The target, an EexN family lipoprotein from Enterobacteriaceae (possibly just one domain of it): MKSIICFLTLSILFLSGCDEQPKSTEWYKDHPKEMNEKYGECKISGNDTPDCRNAISAYKRTRALEKLESLMNTK

The starting design, an 84-residue minibinder: SEEPNEGDSEETVIVKTIIRTIRIILMPILPTLKKVEKLAKKNKGDKKLSKKLTKIIQALEDDIVPLVKILEKLMAILKELENN

This is the structural model for those sequences.
């Protein structure tokens, strides 16, 4: 009984940490520090998780838009 | 600027011309994208409309990414041509 309750409590804590919903591409675009950190992690690991796909997508879009603005020389 | 100069090689002229063409295509997209982003922000209360506008923004950005990538490669080639 006590071991089962302890196991369930640990599982809930572990699942809460693991069940964090992936951050969207838009979220990462609005949080550049977190985007850059996640991009670096995902690039090294090669993981194909939703969180990594979203962070990589946000990074590529952000860099492309920054490059485009630079090339257009928007004054 | 990627305008052709006198004395440029044929390869340099071609690369500069392609770069200018891609920039002309991309020029109106950036301000349009910013307008759609502003519209999506203004209409956050209408979740159906805001979601559709966000998907349009994502589609436009996905189209921009490969074009900017091609542009970067062409600019690297141009630097190589001008260094020779």
């Amino acid at each position: 009984m006590k071991s089962i309750i302890c196991f369930l409590t640990l599982s809930i804590l572990f699942l809460s940490g693991c069940d964090e919903q992936p951050k969207s591409t838009e979220w990462y675009k609005d949080h550049p520090k977190e985007m850059n950190e996640k991009y670096g992690e995902c690039k090294i690991s090669g993981n194909d998780t939703p969180d990594c796909r979203n962070a990589i997508s946000a990074y590529k879009r952000t860099r492309a838009l920054e490059k485009l603005e630079s090339l257009m020389n928007t004054k | 600027s990627e305008e052709p100069n006198e004395g440029d090689s044929e390869e340099t002229v071609i690369v500069k011309t392609i770069i200018r063409t891609i920039r002309i295509i991309l020029m109106p997209i950036l301000p349009t994208l910013k307008k759609v982003e502003k519209l999506a922000k203004k209409n956050k209360g209408d979740k159906k409309l805001s979601k559709k506008l966000t998907k349009i923004i994502q589609a436009l950005e996905d189209d921009i990414v490969p074009l900017v990538k091609i542009l970067e490669k062409l600019m690297a080639i141009l630097k190589e041509l001008e260094n020779n």

The site spanned two mostly helical stretches of the target. One held Thr25 and the charged Glu26, Lys29 and Asp30. The other ran from Lys60 to Thr74 and mixed charged side chains with hydrophobic ones. All structures and outcomes described here came from computation, and none was measured in an experiment.

Each step applied a few changes to the baseline, meaning the best design up to that point. The first baseline was the starting design, which could not be placed on the target with confidence. Below, residues belong to the binder unless marked as the target's.

## Step 1: L33K and E72R

After L33K in the first helix and E72R in the second, the predicted affinity was lower. Neither design had a reliable pose, so no contacts could explain the difference. The starting design remained the baseline.

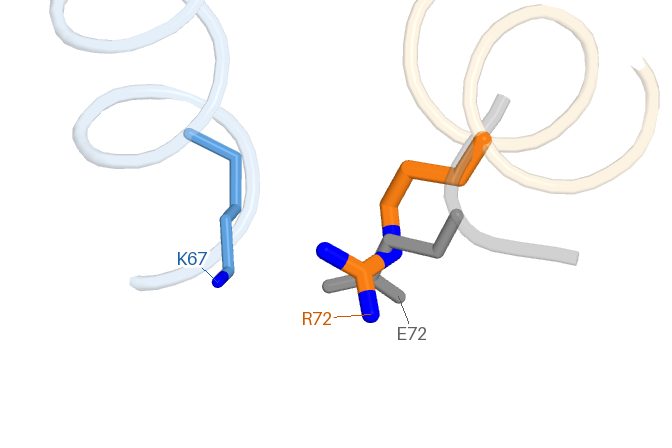
E72R near target Lys67, with the old side chain gray, the new one orange and the target's residues blue. These views use one predicted model apiece and draw its polar contacts as dashes; a bond that most other predictions lack is treated as absent in the text.

## Step 2: V15T, T54I and Q58L

With V15T, T54I and Q58L, the binder was predicted to bind more tightly, and a credible pose emerged. On the second helix, Ile54 rested against target Glu26, while Leu58 lay against target Arg61 and hydrogen-bonded to it through its own backbone. Thr15, on the first helix, made no lasting contact.

Charged side chains have hydrocarbon stems on which hydrophobic residues can sit, which may explain the gain, though no change was tested alone. All three were carried forward.

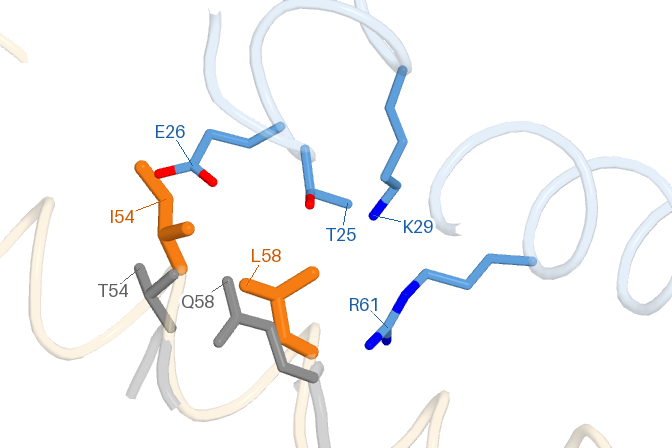
Q58L and T54I with target Thr25, Glu26, Lys29 and Arg61.

## Step 3: L30V and L33N

The binder bearing L30V and L33N was predicted to stick about as well as the baseline. In the first helix, the shorter Val30 still touched target Leu68 but no longer Glu69, and Asn33 gave up the leucine's contact with target Leu65. Lys34 also lost a salt bridge to target Glu69, while Leu26 replaced Met27 against target Met72. This patch seemed tolerant of rearrangement, but neither change was kept.

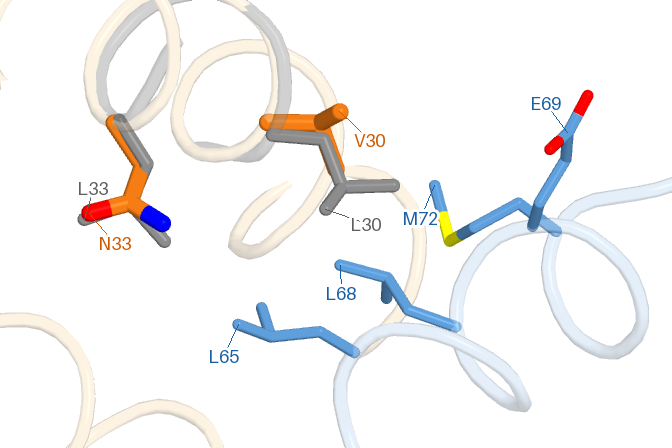
L30V and L33N with target Leu65, Leu68, Glu69 and Met72.

## Step 4: L58P and E72P

Once L58P and E72P were introduced, the modelled interaction weakened sharply. Leu58 had lain against target Arg61 and Glu72 against target Lys67, but the variant had no dependable pose. Proline lacks the backbone hydrogen that helical bonding needs, so the pair probably distorted the second helix. Both were discarded.

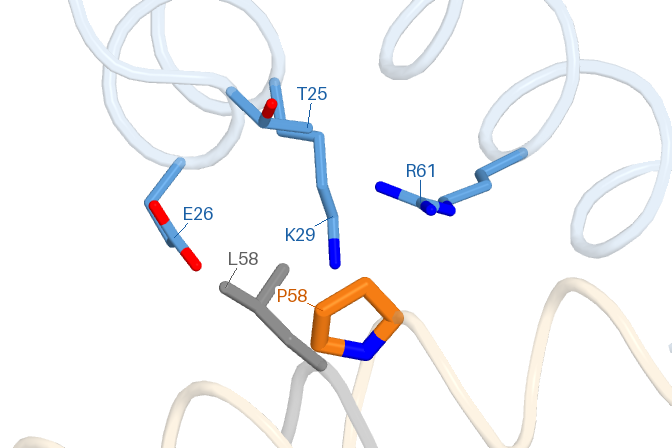
L58P with target Thr25, Glu26, Lys29 and Arg61.

## Step 5: M27N and L58I

M27N and L58I were expected to weaken binding greatly. In the baseline, Met27 on the first helix touched target Met72 and Leu58 touched target Arg61, whereas the variant could not be placed reliably. Asparagine is a polar partner for methionine, and isoleucine branches closer to the backbone than leucine. Either could have spoiled the fit, and neither was kept.

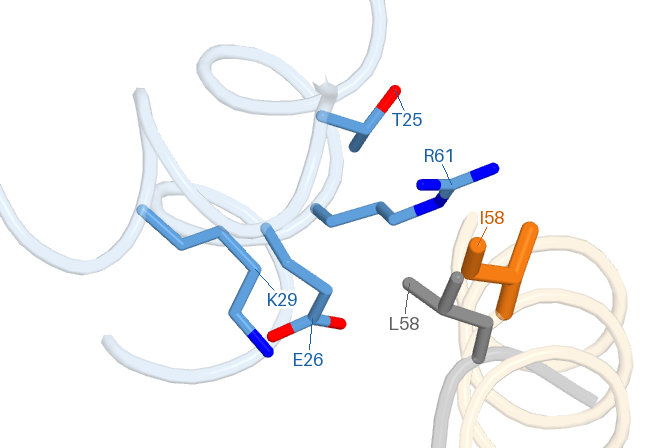
L58I with target Thr25, Glu26, Lys29 and Arg61.

## Step 6: V65M and M75F

For V65M and M75F, both in the second helix, predicted affinity went up. Val65 had touched target Arg61 and Ala64, whereas the longer Met65 lay along target Lys60 and Arg61. Phe75 kept the contact with target Leu71 and added Thr74. Elsewhere, Arg23 gained a hydrogen bond to the backbone of target Met72, and Ile64 drew away from target Leu65. The larger side chains plausibly covered more surface, and they entered the baseline together.

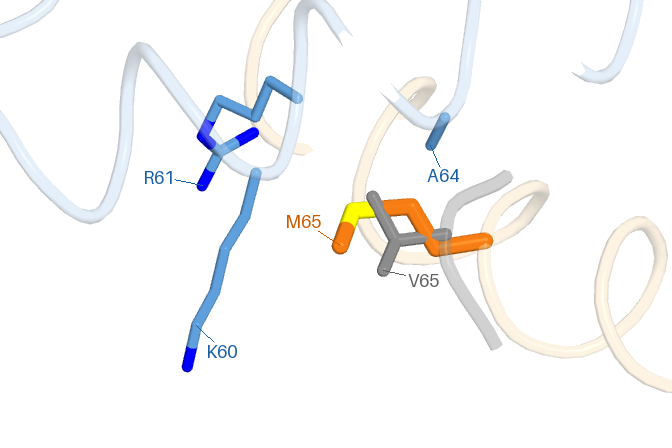
V65M with target Lys60, Arg61 and Ala64.

## Step 7: L26I, K34R and I54K

After L26I, K34R and I54K, the computed affinity was lower. Positions 26 and 54 still met target Leu68 and Glu26, respectively, and Arg34 formed a salt bridge with target Glu69, which Lys34 had only grazed. These contacts did not explain the decline, and the baseline stood.

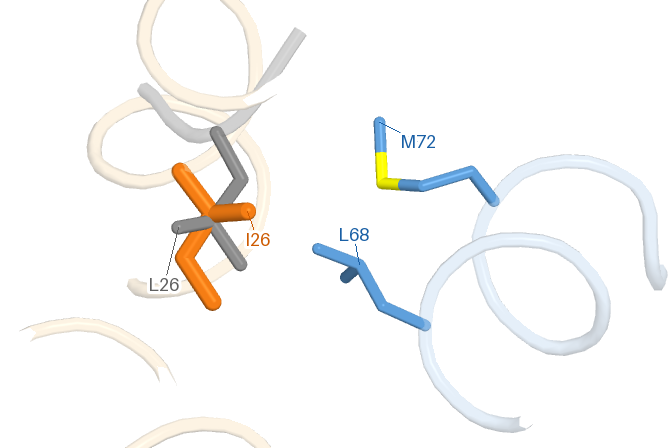
L26I with target Leu68 and Met72.

## Step 8: L33A and E61L

With L33A and E61L, the binder was predicted to bind far more loosely, and it had no trustworthy pose. Both original residues had touched target Leu65, and Glu61, on the second helix, had formed salt bridges with target Lys29 and Arg61. Since position 33 had tolerated asparagine in step 3, removing the negative charge was the likelier cause. The pair was dropped.

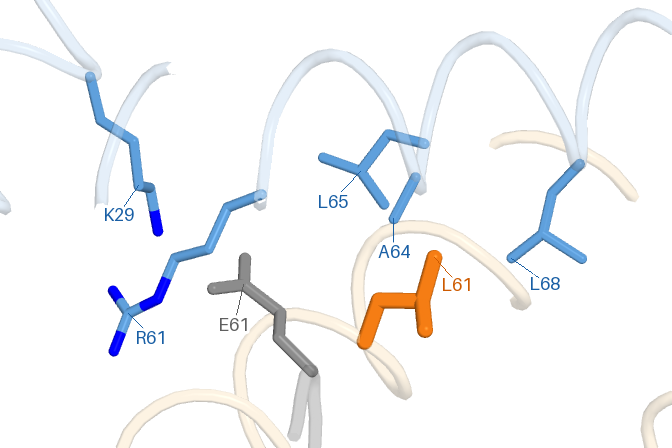
E61L with target Lys29, Arg61, Ala64, Leu65 and Leu68.

## Step 9: R23K, K34F and E72Q

The binder bearing R23K, K34F and E72Q was predicted to stick less well than the baseline. Arg23, on the first helix, had hydrogen-bonded to the target backbone at Leu71, Met72 and Thr74, but lysine kept only the bond to Leu71. Gln72 touched target Lys67 and Leu71 without glutamate's salt bridge to the lysine, and Phe34 leaned on target Glu69. The added packing apparently did not repay the lost polar bonds, so nothing was kept.

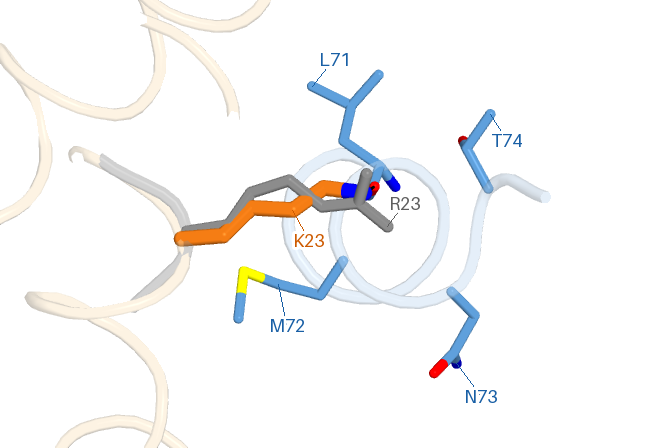
R23K with target Leu71, Met72, Asn73 and Thr74.

## Step 10: L30Y, L58M and E61P

Once L30Y, L58M and E61P were introduced, the predicted interaction became much weaker and the pose uncertain. Leu30 had touched target Glu69, and Leu58 target Arg61. Proline removed the charge that paired with target Lys29 and Arg61 and may have bent the helix, though its effect could not be separated from the others. All three were rejected.

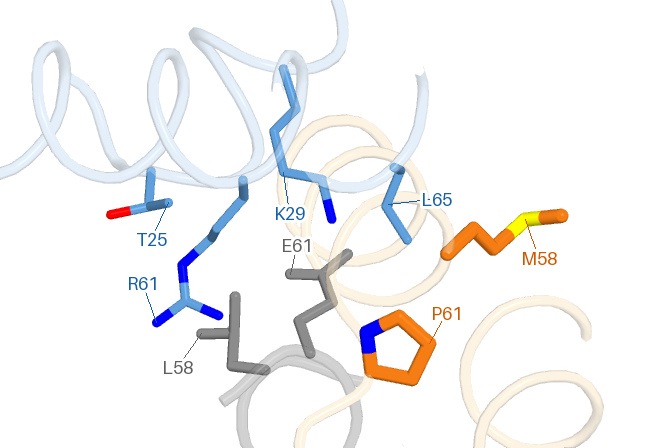
E61P and L58M, laid onto the earlier design's pose, with target Thr25, Lys29, Arg61 and Leu65.

## Step 11: I25E and I54D

I25E and I54D were expected to leave binding about as it was. Position 25, in the first helix, made no stable contact either way. Asp54 still touched target Glu26, despite bringing like charges together, and Leu26 lost contact with target Leu68. Position 54 therefore did not seem to require a hydrophobic residue. The baseline was unchanged.

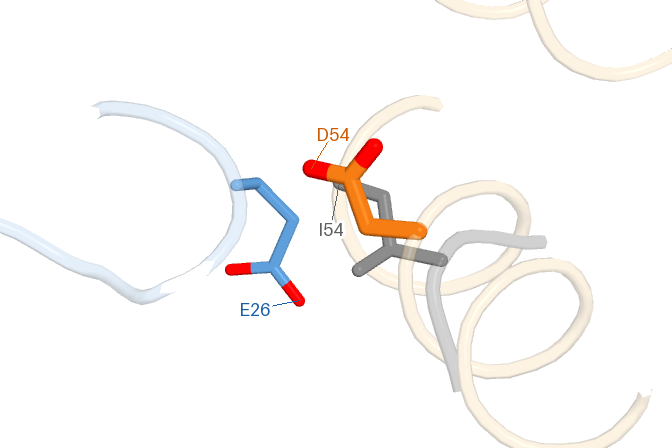
I54D beside target Glu26.

## Step 12: K41N and E72Q

For K41N and E72Q, predicted affinity went down. Lys41, on the first helix, had formed a salt bridge with target Asp30, but asparagine found no steady partner. Gln72 stayed against target Lys67 without a charge to pair with it. Other contacts shifted in both directions, but the lost charge pairing offered the simplest explanation. Neither change was retained.

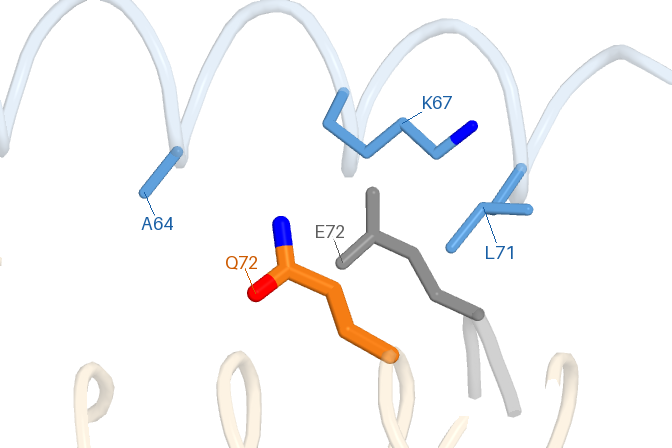
E72Q with target Ala64, Lys67 and Leu71.

## Step 13: L26F and E72F

After L26F and E72F, the predicted affinity was far lower, and no convincing pose remained. Leu26 had rested on target Leu68, and Glu72 had paired with target Lys67. A ring may have crowded the first spot and could not supply the charge at the second. Both changes were set aside.

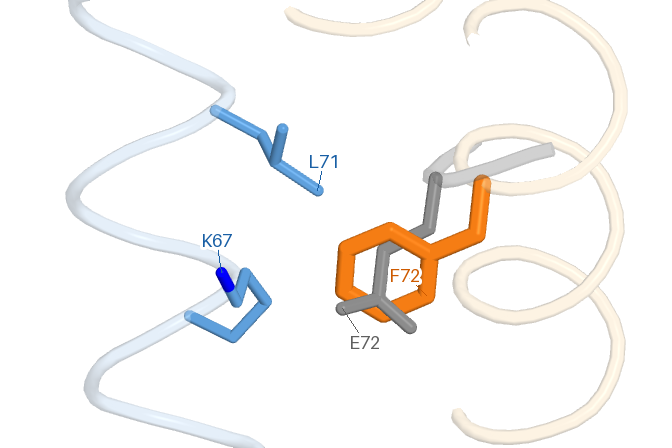
E72F, laid onto the earlier design's pose, with target Lys67 and Leu71.

## Step 14: I22L and A40R

With I22L and A40R, both in the first helix, the binder was predicted to bind much more tightly. Ala40 had made no steady contact, but the long, positive Arg40 lay against target Glu26 and formed salt bridges with it and target Asp30. Lys44, in a loop, also paired with target Asp30, while Ile54 reached target Lys29 and Met65 reached target Ala64.

Position 22 had no lasting contact before or after, so arginine meeting this acidic patch was the likelier source of the gain, though it was not tested alone. Both changes joined the baseline.

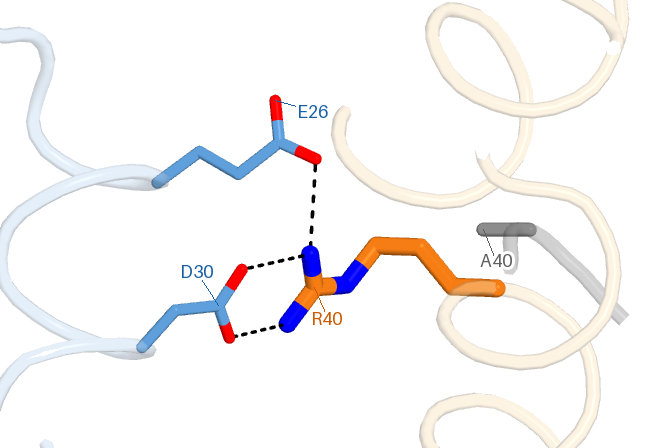
A40R with target Glu26 and Asp30.

## Step 15: I57L and I64K

The binder bearing I57L and I64K was predicted to stick far worse than the baseline and could not be positioned with confidence. On the second helix, Ile57 had only brushed target Lys29, and Ile64 target Leu65 and Leu68. Such light contacts hardly explained the loss, although a charge beside those leucines may have been costly. The baseline stood.

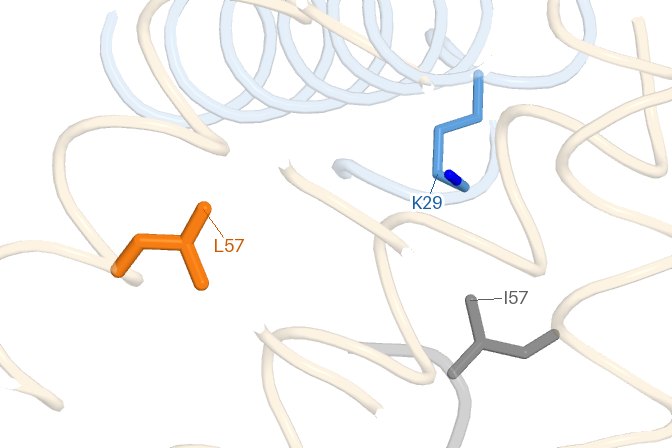
I57L, laid onto the earlier design's pose, with target Lys29.

## Step 16: R23Q and P28G

Once R23Q and P28G were introduced, the modelled interaction weakened. Gln23 still touched target Met72 but hydrogen-bonded to the target backbone at Leu71 instead of Met72 and Thr74. As in step 9, arginine's reach and broad hydrogen-bonding tip may have been missed. Position 28 made no steady contact either way, though glycine could have loosened the first helix. Neither change was kept.

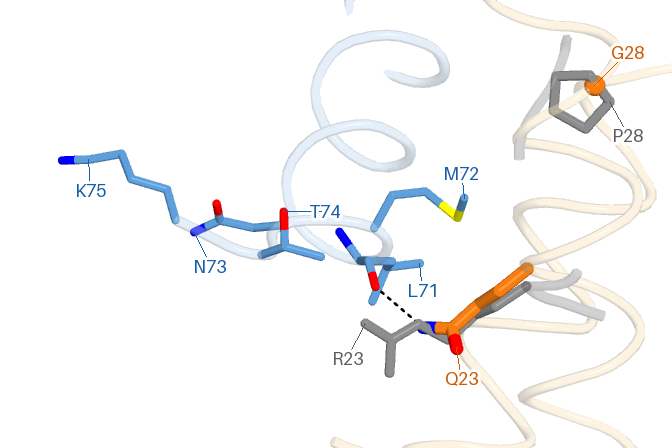
R23Q and P28G with target Leu71, Met72, Asn73, Thr74 and Lys75.

## Step 17: R40N, I54F and E72Y

R40N, I54F and E72Y were expected to weaken binding severely. Asn40 merely grazed target Glu26, without arginine's salt bridges. Tyr72 touched target Lys67 and Leu71 but lost the charge pairing, and Phe54 stayed on target Glu26 while trading target Lys29 for Thr25. Aromatic packing seemed a poor substitute for matched charges, and the variant was dropped.

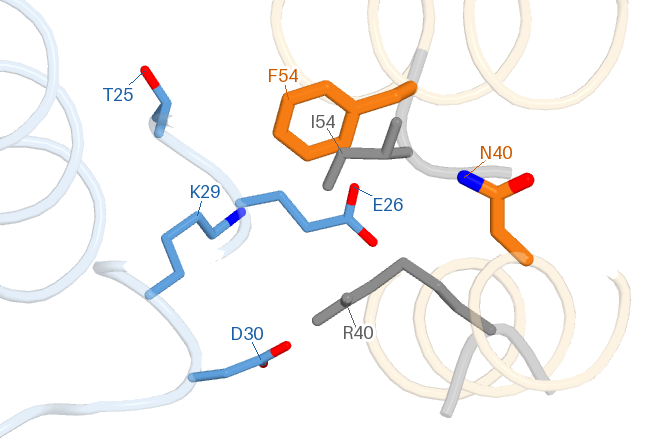
I54F and R40N with target Thr25, Glu26, Lys29 and Asp30.

## Step 18: R40T and F75T

For R40T and F75T, predicted affinity fell steeply. Thr40 no longer reached target Glu26 or Asp30, and Lys44 lost its salt bridge too. Thr75 only skimmed target Leu71, where phenylalanine had covered target Leu71 and Thr74. These short side chains probably loosened both ends of the interface, and they were not adopted.

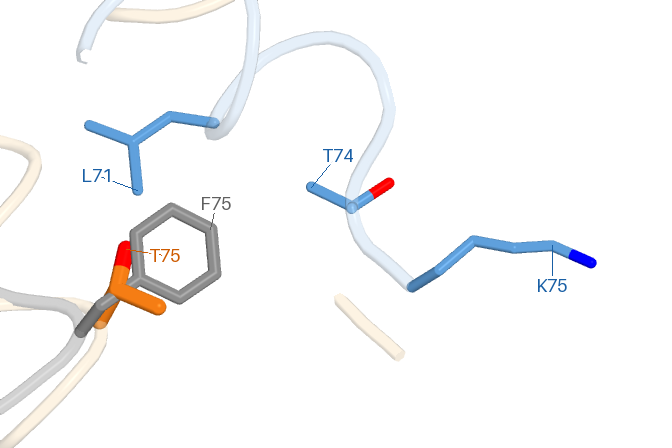
F75T with target Leu71, Thr74 and Lys75.

## Step 19: R40F and F75H

After R40F and F75H, the computed affinity was far lower. Phe40 still lay against target Glu26 but could form no salt bridges, and His75 kept target Leu71 while losing Thr74. A new pairing of Lys41 with target Asp30 apparently did not compensate. Bulk alone seemed insufficient at position 40, although position 75 may have shared the blame. Neither change was kept.

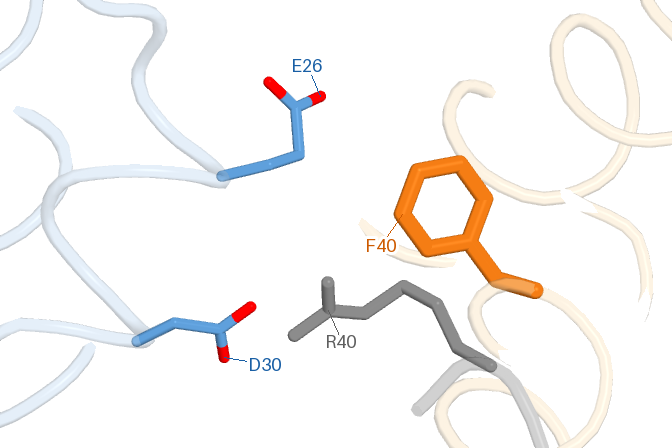
R40F with target Glu26 and Asp30.

## The resulting design

The best design was the baseline from step 14. It carried V15T, I22L, A40R, T54I, Q58L, V65M and M75F, had a confidently modelled interface, and was predicted to bind far better than the start.

Its sequence: SEEPNEGDSEETVITKTIIRTLRIILMPILPTLKKVEKLRKKNKGDKKLSKKLIKIILALEDDIMPLVKILEKLFAILKELENN

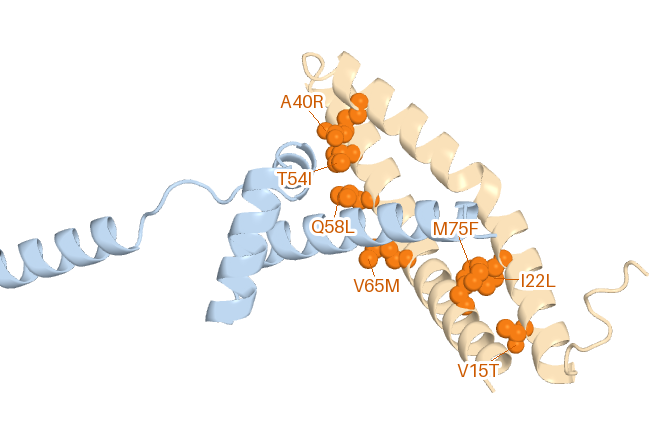
The whole final complex, with the target pale blue, the binder pale orange and the side chains that differ from the start as orange spheres.

The predictions favored matched charges around a hydrophobic strip, although changes always came in groups and individual roles remained inferences. Positive Arg40 faced target Glu26 and Asp30, supported by Lys44. Negative Glu61 met target Lys29 and Arg61, and Glu72 met target Lys67. Lys34, Glu37 and Asp62 added salt bridges to target Glu69, Lys29 and Arg61, respectively, while Arg23 held the target backbone at Met72 and Thr74.

For packing, the predictions favored Leu58 and Met65 around target Arg61 and a large aromatic Phe75 on target Leu71 and Thr74, with Leu26, Val68 and Leu71 against the target's leucines. Positions 25, 30, 33 and 54 each tolerated at least one substitution. The predictions disfavored designs that removed the charge at 40, 61 or 72, replaced Arg23 or Leu58, shrank Phe75, placed lysine at 64, or put proline into the contact face of the second helix.